Client: The target is a Cnn_1N domain-containing protein from Strongyloidea: MLMDPTIDVVGYEEVGLTEEYNEGAGPSSMPSFISSDTREVISGNMFRELKGENAYLKEQLHASVLRAKQLEGLLIQRNSQVKKLVSENLQLSMKCRKLMTFMTEEEAREAL

The starting design is an 80-residue minibinder: SIFRELRKILKQIDRQLEKVEEVLKKIDDVKESDDDDDSVDKLEDLINQLQVLIVDIEENIKTAKELLKEAEKVVKKIKS

The two are predicted to dock like this:
Amino acid sequence: MLMDPTIDVVGYEEVGLTEEYNEGAGPSSMPSFISSDTREVISGNMFRELKGENAYLKEQLHASVLRAKQLEGLLIQRNSQVKKLVSENLQLSMKCRKLMTFMTEEEAREAL
Amino acid sequence: SIFRELRKILKQIDRQLEKVEEVLKKIDDVKESDDDDDSVDKLEDLINQLQVLIVDIEENIKTAKELLKEAEKVVKKIKS
């Protein structure tokens, strides 16, 4: 479950909150604002699960960002290639038109 | 005749460039509509379709350039 940073309930739960964390503290360290013995046992397990899920989501985010960046680069490359092909096609079409005009005029002369 | 083949290949290239424009429009539509994971998969598929079209057009342009060279030789002989 996503952390709710302000969960401090009587009875249950909501916890784990979470301020933004320091790597130097290590996973066994708990913020001092959580002080119940029962809460400590439950919070320890939840902290480990949340840390694992956070690492997984971070890896997924990095992979998605990399893929989007690669696709953006490919799209830029493809757009450049298309512009080149359009230009080459225009040049070919113009040259072809000149040759066909000449051939049409030559055929007309031969018919005389 | 070589001039008929040249007209045919140039018409084919024009049709392929029209398909390229359609794919580019679909890419723009996907980029405008949403940023979810389905959008990225759709973009990748469309970019791959674009690559296939580009390769095919490049080969047809190469063929068209060869036909044009031969057509120019024919015209040169007539002018001489």
């Amino acid at each position: 479950m996503l952390m709710d940073p302000t969960i401090d309930v009587v009875g249950y739960e909501e916890v784990g909150l979470t301020e933004e964390y320091n790597e130097g503290a290590g996973p066994s360290s708990m913020p001092s604002f959580i002080s119940s013995d029962t809460r400590e046992v439950i919070s320890g397990n939840m902290f480990r699960e949340l840390k694992g899920e956070n690492a997984y989501l971070k890896e997924q985010l990095h992979a998605s960002v990399l893929r989007a960046k690669q696709l953006e680069g490919l799209l830029i490359q493809r757009n450049s290639q298309v512009k080149k092909l359009v230009s080459e096609n225009l040049q070919l079409s113009m040259k072809c038109r000149k040759l066909m005009t000449f051939m049409t005029e030559e055929e007309a002369r031969e018919a005389l | 005749s070589i001039f008929r083949e040249l007209r045919k290949i140039l018409k084919q290239i024009d049709r392929q460039l029209e398909k390229v424009e359609e794919v580019l429009k679909k890419i723009d539509d996907v980029k405008e509509s949403d940023d979810d994971d389905d959008s990225v998969d759709k973009l990748e598929d469309l970019i791959n379709q674009l690559q296939v079209l580009i390769v095919d057009i490049e080969e047809n342009i190469k063929t068209a350039k060869e036909l044009l060279k031969e057509a120019e030789k024919v015209v040169k002989k007539i002018k001489s």

How does it sit?

Consultant: Two binder helices lie along a helical stretch of the target. At one end, binder Asp41 and Glu44 form salt bridges with target Arg67. In the middle, binder Leu17, Val20, Ile54, Ile57 and Ile61 cover a largely hydrophobic strip including target Val82, Leu85 and Val86. At the other end, binder Phe3, Val75 and Ile78 meet the patch from target Leu99 to Met103. Every structure and outcome here is a computed prediction, with nothing measured. Mutations always refer to the binder, and each step is compared with the current lead, initially this design.

Client: The first step combines Leu24 to Ala, Glu44 to Asn, Ile57 to Met and Glu58 to Pro. Leu24 grazes target Asn79, Glu44 contacts target Arg67 and Leu71, and the others rest on target Leu85. Does the grip weaken or strengthen?

Consultant: It is predicted to weaken greatly, with no reliable bound arrangement. Proline lacks the backbone hydrogen a helix needs, making it a suspect, as is the removal of Glu44's charge.

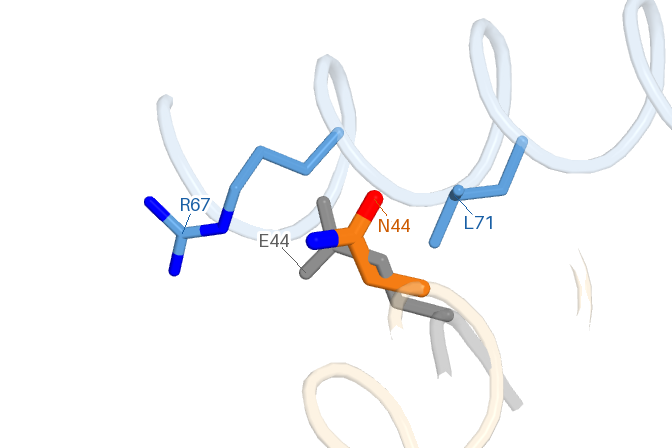
Glu44 to Asn beside target Arg67 and Leu71, with the old side chain gray, the new one orange and target residues blue. In every panel, a dashed line is a polar contact in that particular model; the text counts only contacts that most of the models share.

Client: Take Leu6 to Ile, Asp41 to Trp, Glu44 to Tyr and Glu58 to Met. Leu6 touches target Cys96, Asp41 and Glu44 pair with target Arg67, and Glu58 meets target Leu85. Should this variant bind worse?

Consultant: Yes, far worse in the prediction. Ile6 and Met58 keep their partners, but Trp41 finds no steady contact and Tyr44 retains only target Leu71. Losing the salt bridges probably matters, since aromatic rings cannot balance arginine's charge.

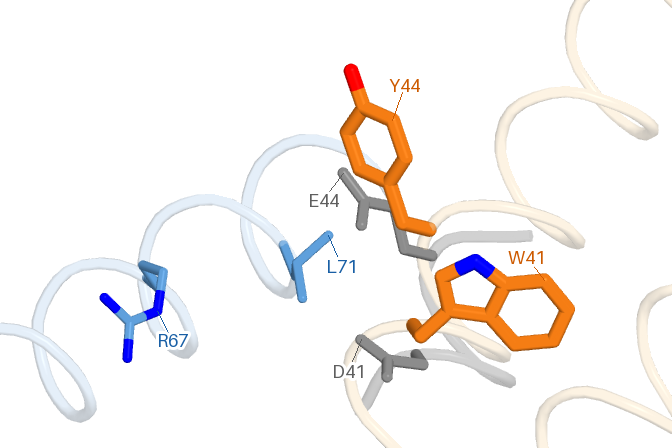
Glu44 to Tyr and Asp41 to Trp, with target Arg67 and Leu71.

Client: Ile27 to Leu, Glu58 to Pro, Lys65 to Val and Glu72 to Asn change residues lying against target Leu75, Leu85, Leu92 and Leu99, respectively. Should this set be avoided?

Consultant: Yes, predicted binding drops sharply, and no dependable complex emerges. Proline again sits mid-helix, and valine and asparagine also suit helices poorly, so the second helix may be destabilized.

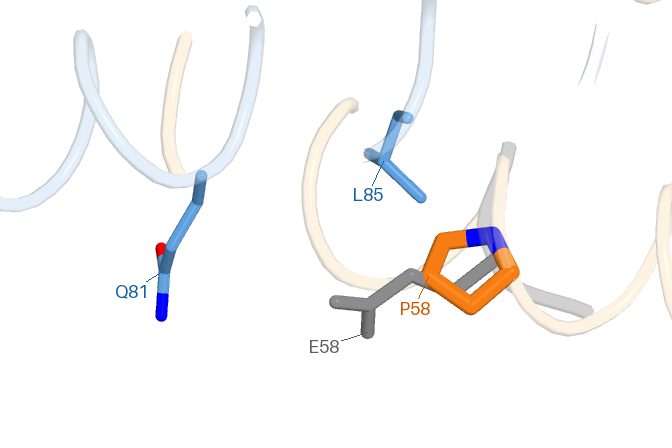
Glu58 to Pro, with target Gln81 and Leu85.

Client: Consider Arg7 to Gln, Leu24 to Phe, Glu44 to Asp and Ile57 to Gln. The originals touch target Met100, Asn79 (lightly), Arg67 with Leu71, and Leu85, respectively. True or false: this binds less well than the current lead.

Consultant: True, as modelled. Yet Phe24 spreads over target Leu75, Asn79 and Val82, and the other replacements keep their partners. Binder Glu58 slips off target Leu85, and polar Gln57 may suit that leucine poorly, but the cause is uncertain.

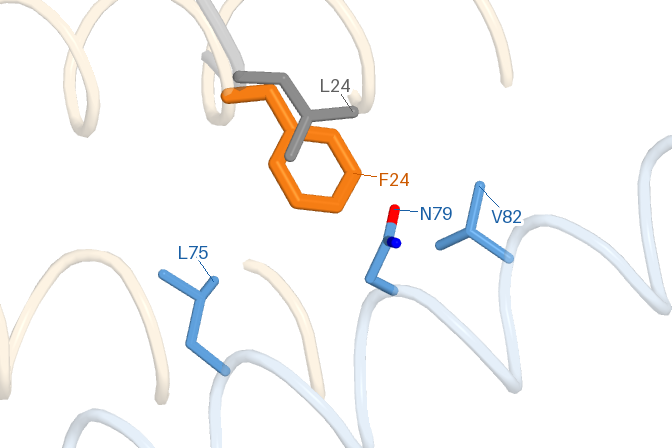
Leu24 to Phe, with target Leu75, Asn79 and Val82.

Client: Leu10, Ile13, Ile27 and Val40 sit against target Cys96, Asn89, Leu75 and Arg67, respectively. What do Leu10 to Tyr, Ile13 to Leu, Ile27 to Leu and Val40 to Glu do to affinity?

Consultant: They lower predicted affinity. Tyr10 trades target Cys96 for a hydrogen bond to target Ser93, while Leu13 and Leu27 only brush their partners. Glu40 gains a salt bridge with target Arg67 and contact with target Leu71, apparently too little to offset the looser packing.

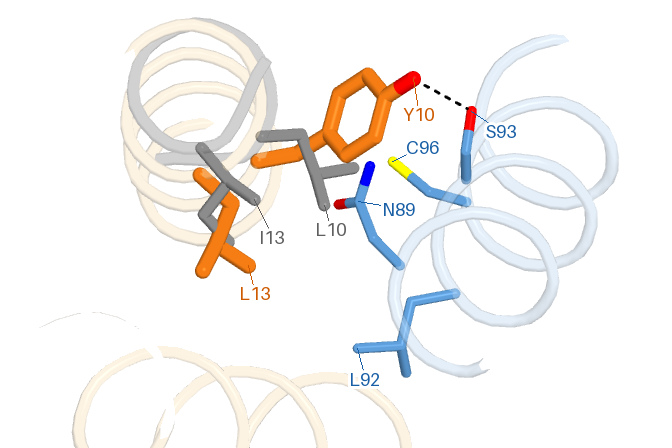
Leu10 to Tyr and Ile13 to Leu, with target Asn89, Leu92, Ser93 and Cys96.

Client: Gln51 hydrogen-bonds to target Arg78. Does Gln51 to Glu make a better binder?

Consultant: No, it is predicted to be no different. A salt bridge replaces the hydrogen bond, perhaps an even trade because water competes for exposed charges.

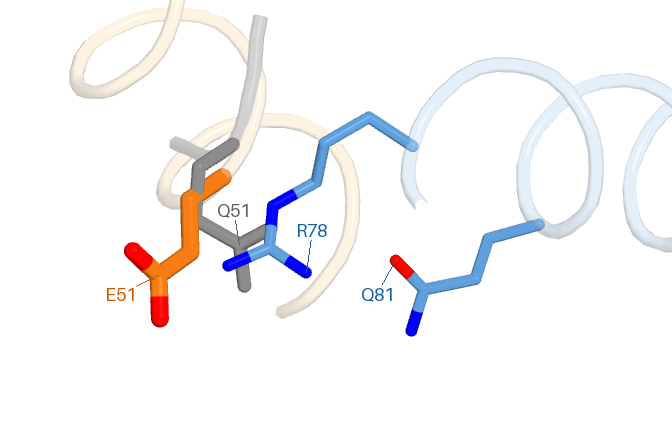
Gln51 to Glu, with target Arg78 and Gln81.

Client: This step has Arg7 to Gln, Leu50 to Arg, Gln51 to Arg and Ala64 to Glu. Arg7 touches target Met100, Leu50 and Gln51 contact target Arg78, and Ala64 skims target Leu92. Weaker grip or stronger?

Consultant: Weaker, by prediction. Arg50 hydrogen-bonds to target Asn79, but Arg51 hardly reaches target Arg78, and binder Asp14 and Leu17 lose target Asn89. Positive charges crowding a target arginine may shift the fit.

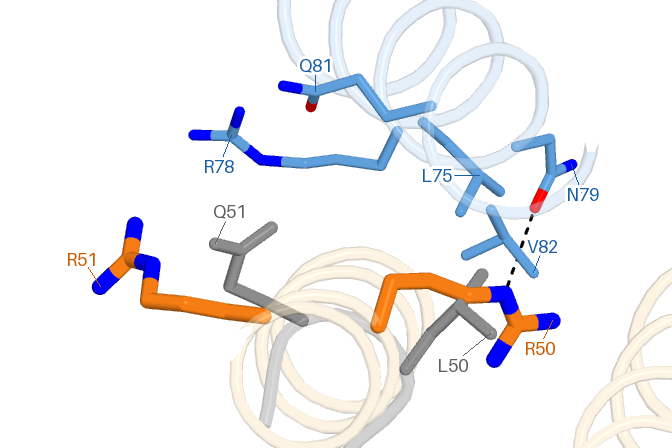
Leu50 to Arg and Gln51 to Arg, with target Leu75, Arg78, Asn79, Gln81 and Val82.

Client: Lys31 just brushes target Leu75. Should the Lys31 to Arg variant bind worse?

Consultant: No, it is expected to bind about the same. Arginine lies more fully against that leucine, but keeps the same charge, and this peripheral contact seems to add little.

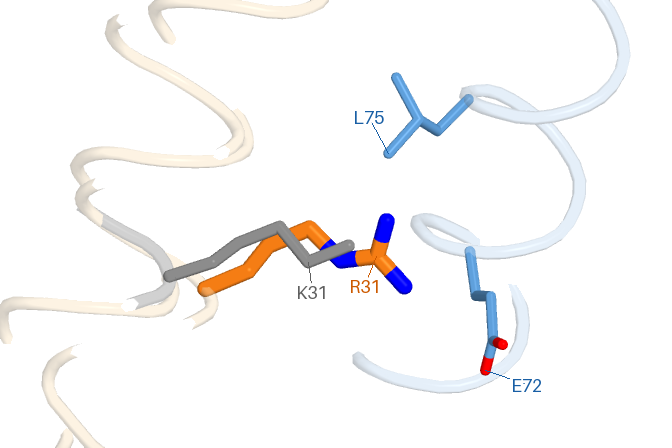
Lys31 to Arg, with target Glu72 and Leu75.

Client: Ile57 rests on target Leu85. Should Ile57 to Val be avoided?

Consultant: Not necessarily; the prediction is neutral. Valine is shorter but still branched and hydrophobic, and it still reaches the leucine.

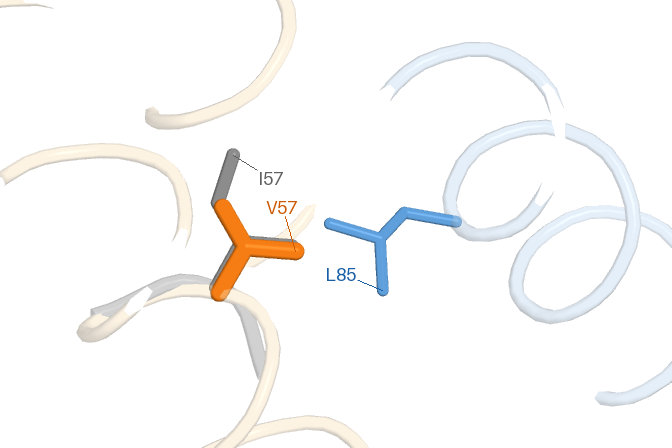
Ile57 to Val, with target Leu85.

Client: Take Leu6 to Gln, Leu17 to Asp, Glu58 to Pro and Ala71 to Ile. Leu6 meets target Cys96, Leu17 target Val86 and Asn89, and Glu58 target Leu85, while Ala71 grazes target Leu99. True or false: this binds less well.

Consultant: True, far less well in the model, with no trustworthy placement. Besides the proline, polar groups replace interface leucines, and burying aspartate against a valine is probably costly.

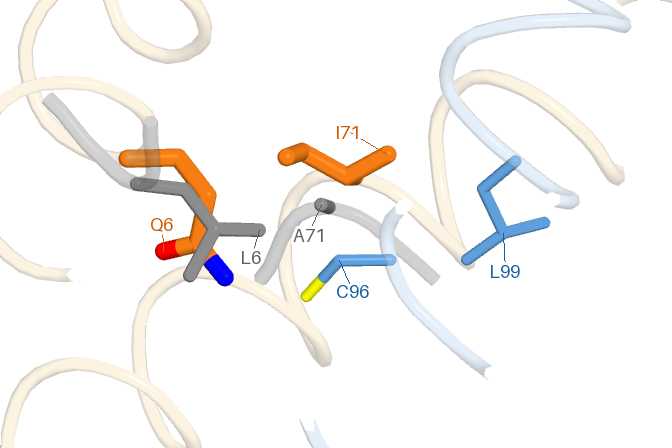
Leu6 to Gln and Ala71 to Ile, with target Cys96 and Leu99.

Client: Binder Glu72 leans on target Leu99. What does Glu72 to Met do to affinity?

Consultant: Nothing meaningful; computed affinity holds steady. Methionine keeps the contact, which glutamate's carbon stem may already supply adequately.

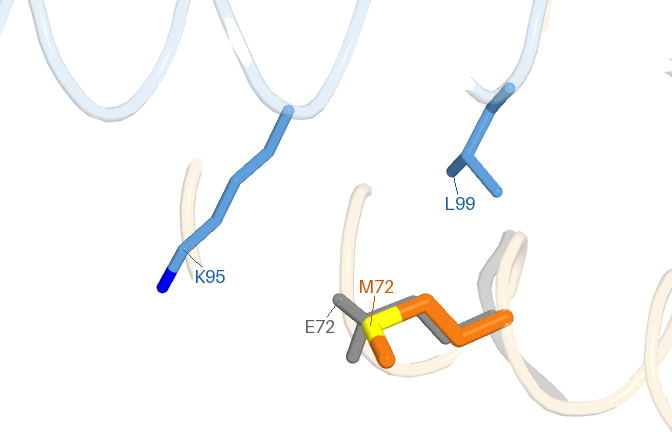
Binder Glu72 to Met, with target Lys95 and Leu99.

Client: Ala71 only skims target Leu99. Does Ala71 to Pro make a better binder?

Consultant: No, it is modelled as no different. Pro71 still skims that leucine, while binder Val74 takes over target Met103 from Ile78 and binder Lys65 loses target Leu92. Being nearer the helix end than position 58 may let it accommodate proline.

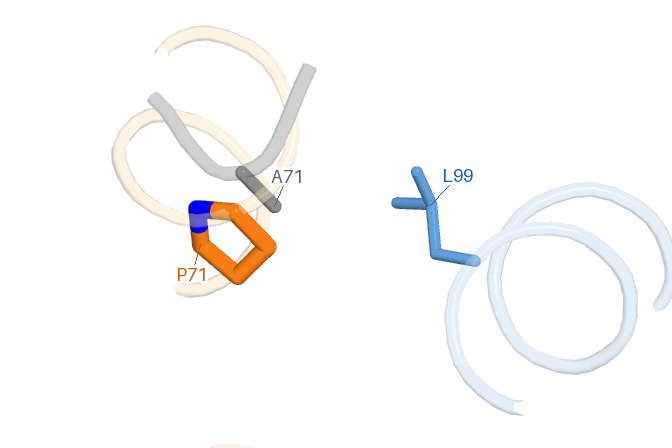
Ala71 to Pro, with target Leu99.

Client: Arg7 lies against target Met100. Does Arg7 to Glu weaken or strengthen the grip?

Consultant: It strengthens the predicted grip, and this becomes the current lead. Glu7 only grazes target Cys96 and Met100, while binder Leu10 gains target Leu92. Those contacts hardly explain it; negative charge may suit the target's nearby lysines and arginine.

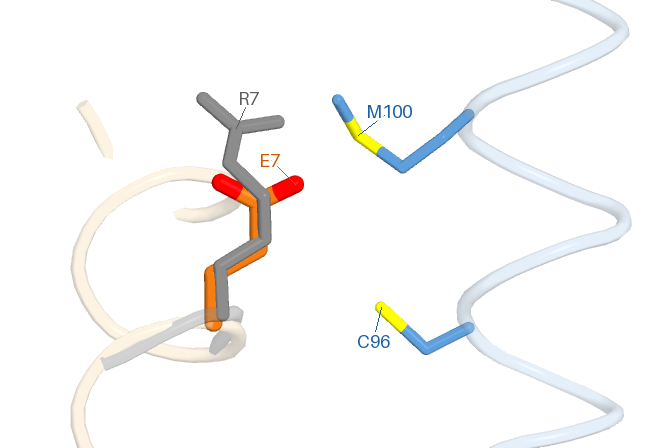
Arg7 to Glu, with target Cys96 and Met100.

Client: On that lead come Lys31 to Tyr, Glu44 to Met, Ile54 to Phe and Leu68 to Trp. Here Lys31 and Glu44 form salt bridges with target Glu72 and Arg67, Ile54 nestles among target Arg78, Gln81, Val82 and Leu85, and Leu68 touches target Lys95. Should this bind worse?

Consultant: Yes, much worse by prediction, with no convincing docked structure. The charges behind those salt bridges disappear, and phenylalanine may overfill the snug site at 54, though no mutation is isolated.

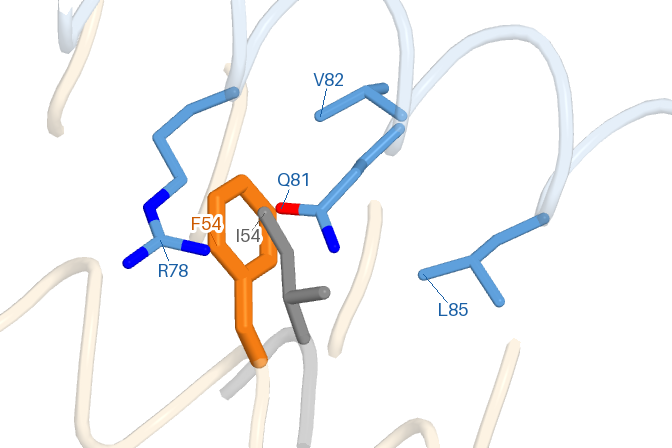
Ile54 to Phe, with target Arg78, Gln81, Val82 and Leu85.

Client: Phe3 covers target Met100 and Met103. Should Phe3 to Met be avoided?

Consultant: Not necessarily; it is predicted to be neutral. Met3 settles on target Leu99 and Met100, suggesting that this patch accepts a flexible hydrophobic chain as readily as a ring.

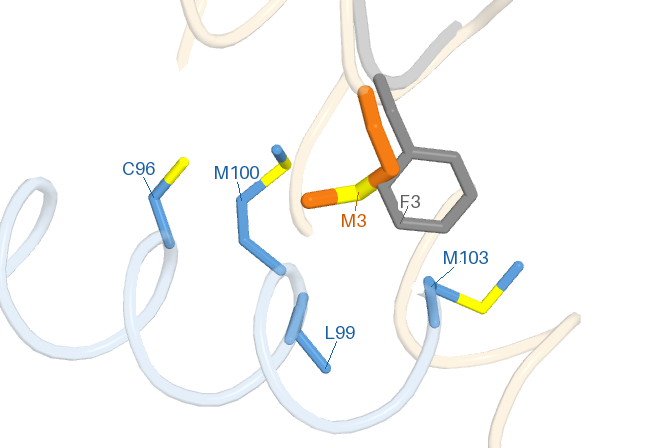
Phe3 to Met, with target Cys96, Leu99, Met100 and Met103.

Client: Consider Asp14 to Thr, Val40 to Leu, Gln51 to Gly and Glu58 to Gln. Asp14 and Gln51 hydrogen-bond to target Asn89 and Arg78, while Val40 and Glu58 touch target Arg67 and Leu85. True or false: this binds less well.

Consultant: False; it is predicted to bind better and becomes the current lead, retaining Glu7. Leu40 reaches across target Ser64, Arg67, Ala68 and Leu71. Thr14 and Gln58 preserve their contacts, while Gly51 gives up its hydrogen bond. Leucine's broader packing is a plausible cause, but the credit belongs to the set.

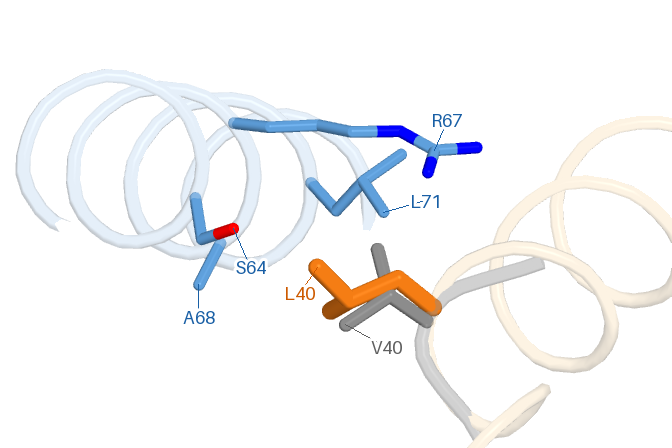
Val40 to Leu, with target Ser64, Arg67, Ala68 and Leu71.

Client: What do Glu5 to Asp, Leu24 to Gln, Leu68 to Val and Lys79 to Asn do to affinity? Glu5 has no steady partner, Leu24 brushes target Leu75 and Asn79, Leu68 touches target Lys95, and Lys79 target Phe102.

Consultant: Predicted affinity is essentially unchanged. Gln24 hydrogen-bonds to target Asn79, while Val68 and Asn79 on the binder keep their partners. These positions seem tolerant, though effects could cancel.

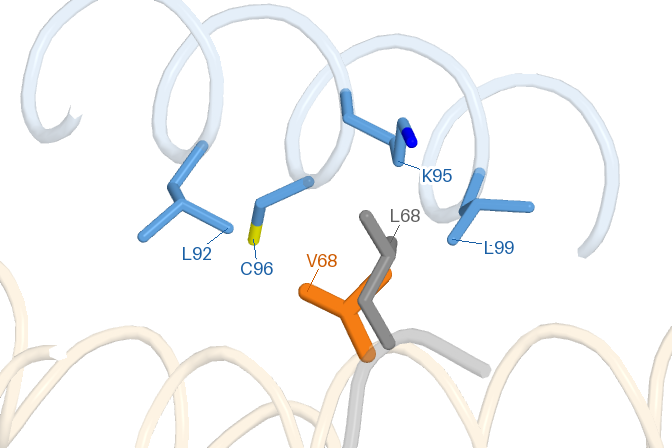
Leu68 to Val, with target Leu92, Lys95, Cys96 and Leu99.

Client: Asp41 forms a salt bridge with target Arg67. Does Asp41 to Asn make a better binder?

Consultant: No, the prediction is about the same. Asparagine hydrogen-bonds to that arginine instead, which probably suffices while binder Glu44 supplies the charge.

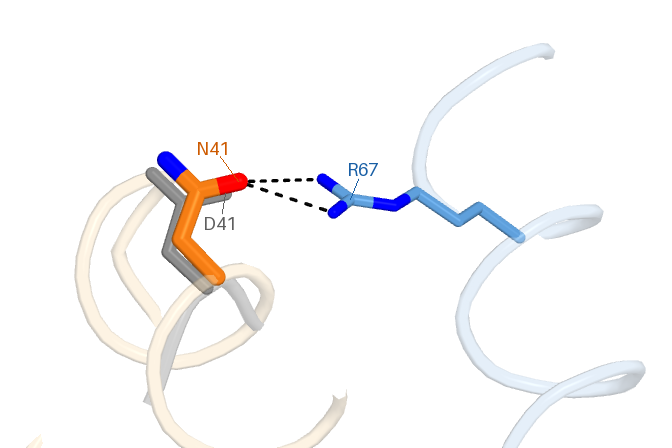
Asp41 to Asn, with target Arg67.

Client: Take Ile27 to Arg, Glu44 to Ile, Leu68 to Glu and Glu72 to Gln. The originals contact target Leu75, Arg67 with Leu71, Lys95 and Leu99, respectively. Does the grip weaken or strengthen?

Consultant: It weakens, as modelled. Arg27 keeps its partner, Glu68 adds target Leu92, and Gln72 loosens from target Leu99. Ile44 holds only target Leu71, and binder Asp41 also loses its salt bridge, so leaving target Arg67 unpaired is a likely cost.

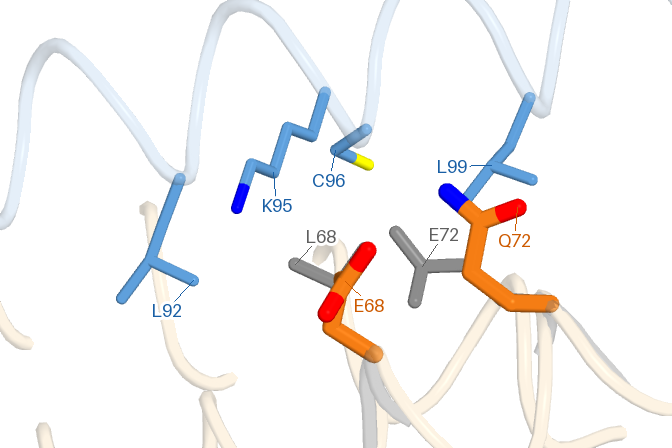
Leu68 to Glu and Glu72 to Gln, with target Leu92, Lys95, Cys96 and Leu99.

Client: Which design comes out best overall?

Consultant: The one carrying Arg7 to Glu, Asp14 to Thr, Val40 to Leu, Gln51 to Gly and Glu58 to Gln, predicted to bind better than the start: SIFRELEKILKQITRQLEKVEEVLKKIDDVKESDDDDDSLDKLEDLINQLGVLIVDIQENIKTAKELLKEAEKVVKKIKS

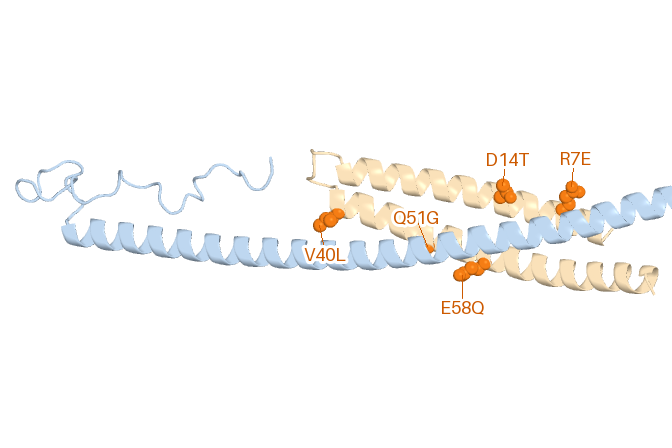
The final complex, with the target pale blue, the binder pale orange and side chains that differ from the start as orange spheres.

Client: What does this target want from a binder?

Consultant: The predictions favor continuous hydrophobic cover along its helix: binder Ile27 and Ile47 at target Leu75, Leu17, Val20, Ile54, Ile57 and Ile61 along the central strip, Leu6 and Leu10 at target Cys96, and Phe3, Val75 and Ile78 from target Leu99 to Met103. Methionine serves at 3 and valine at 57.

Around target Arg67, they favor Leu40, an acidic or hydrogen-bonding residue at 41, and Glu44. Every variant replacing Glu44 fares worse, although always alongside other mutations. They also favor glutamate over arginine at 7, and a hydrogen-bonding side chain at 14 facing target Asn89.

With the same caution about combined mutations, they argue against proline at 58, charge at 17, aromatic bulk at 10 or 54, and arginines facing target Arg78. An extra contact or salt bridge alone does not assure better predicted binding.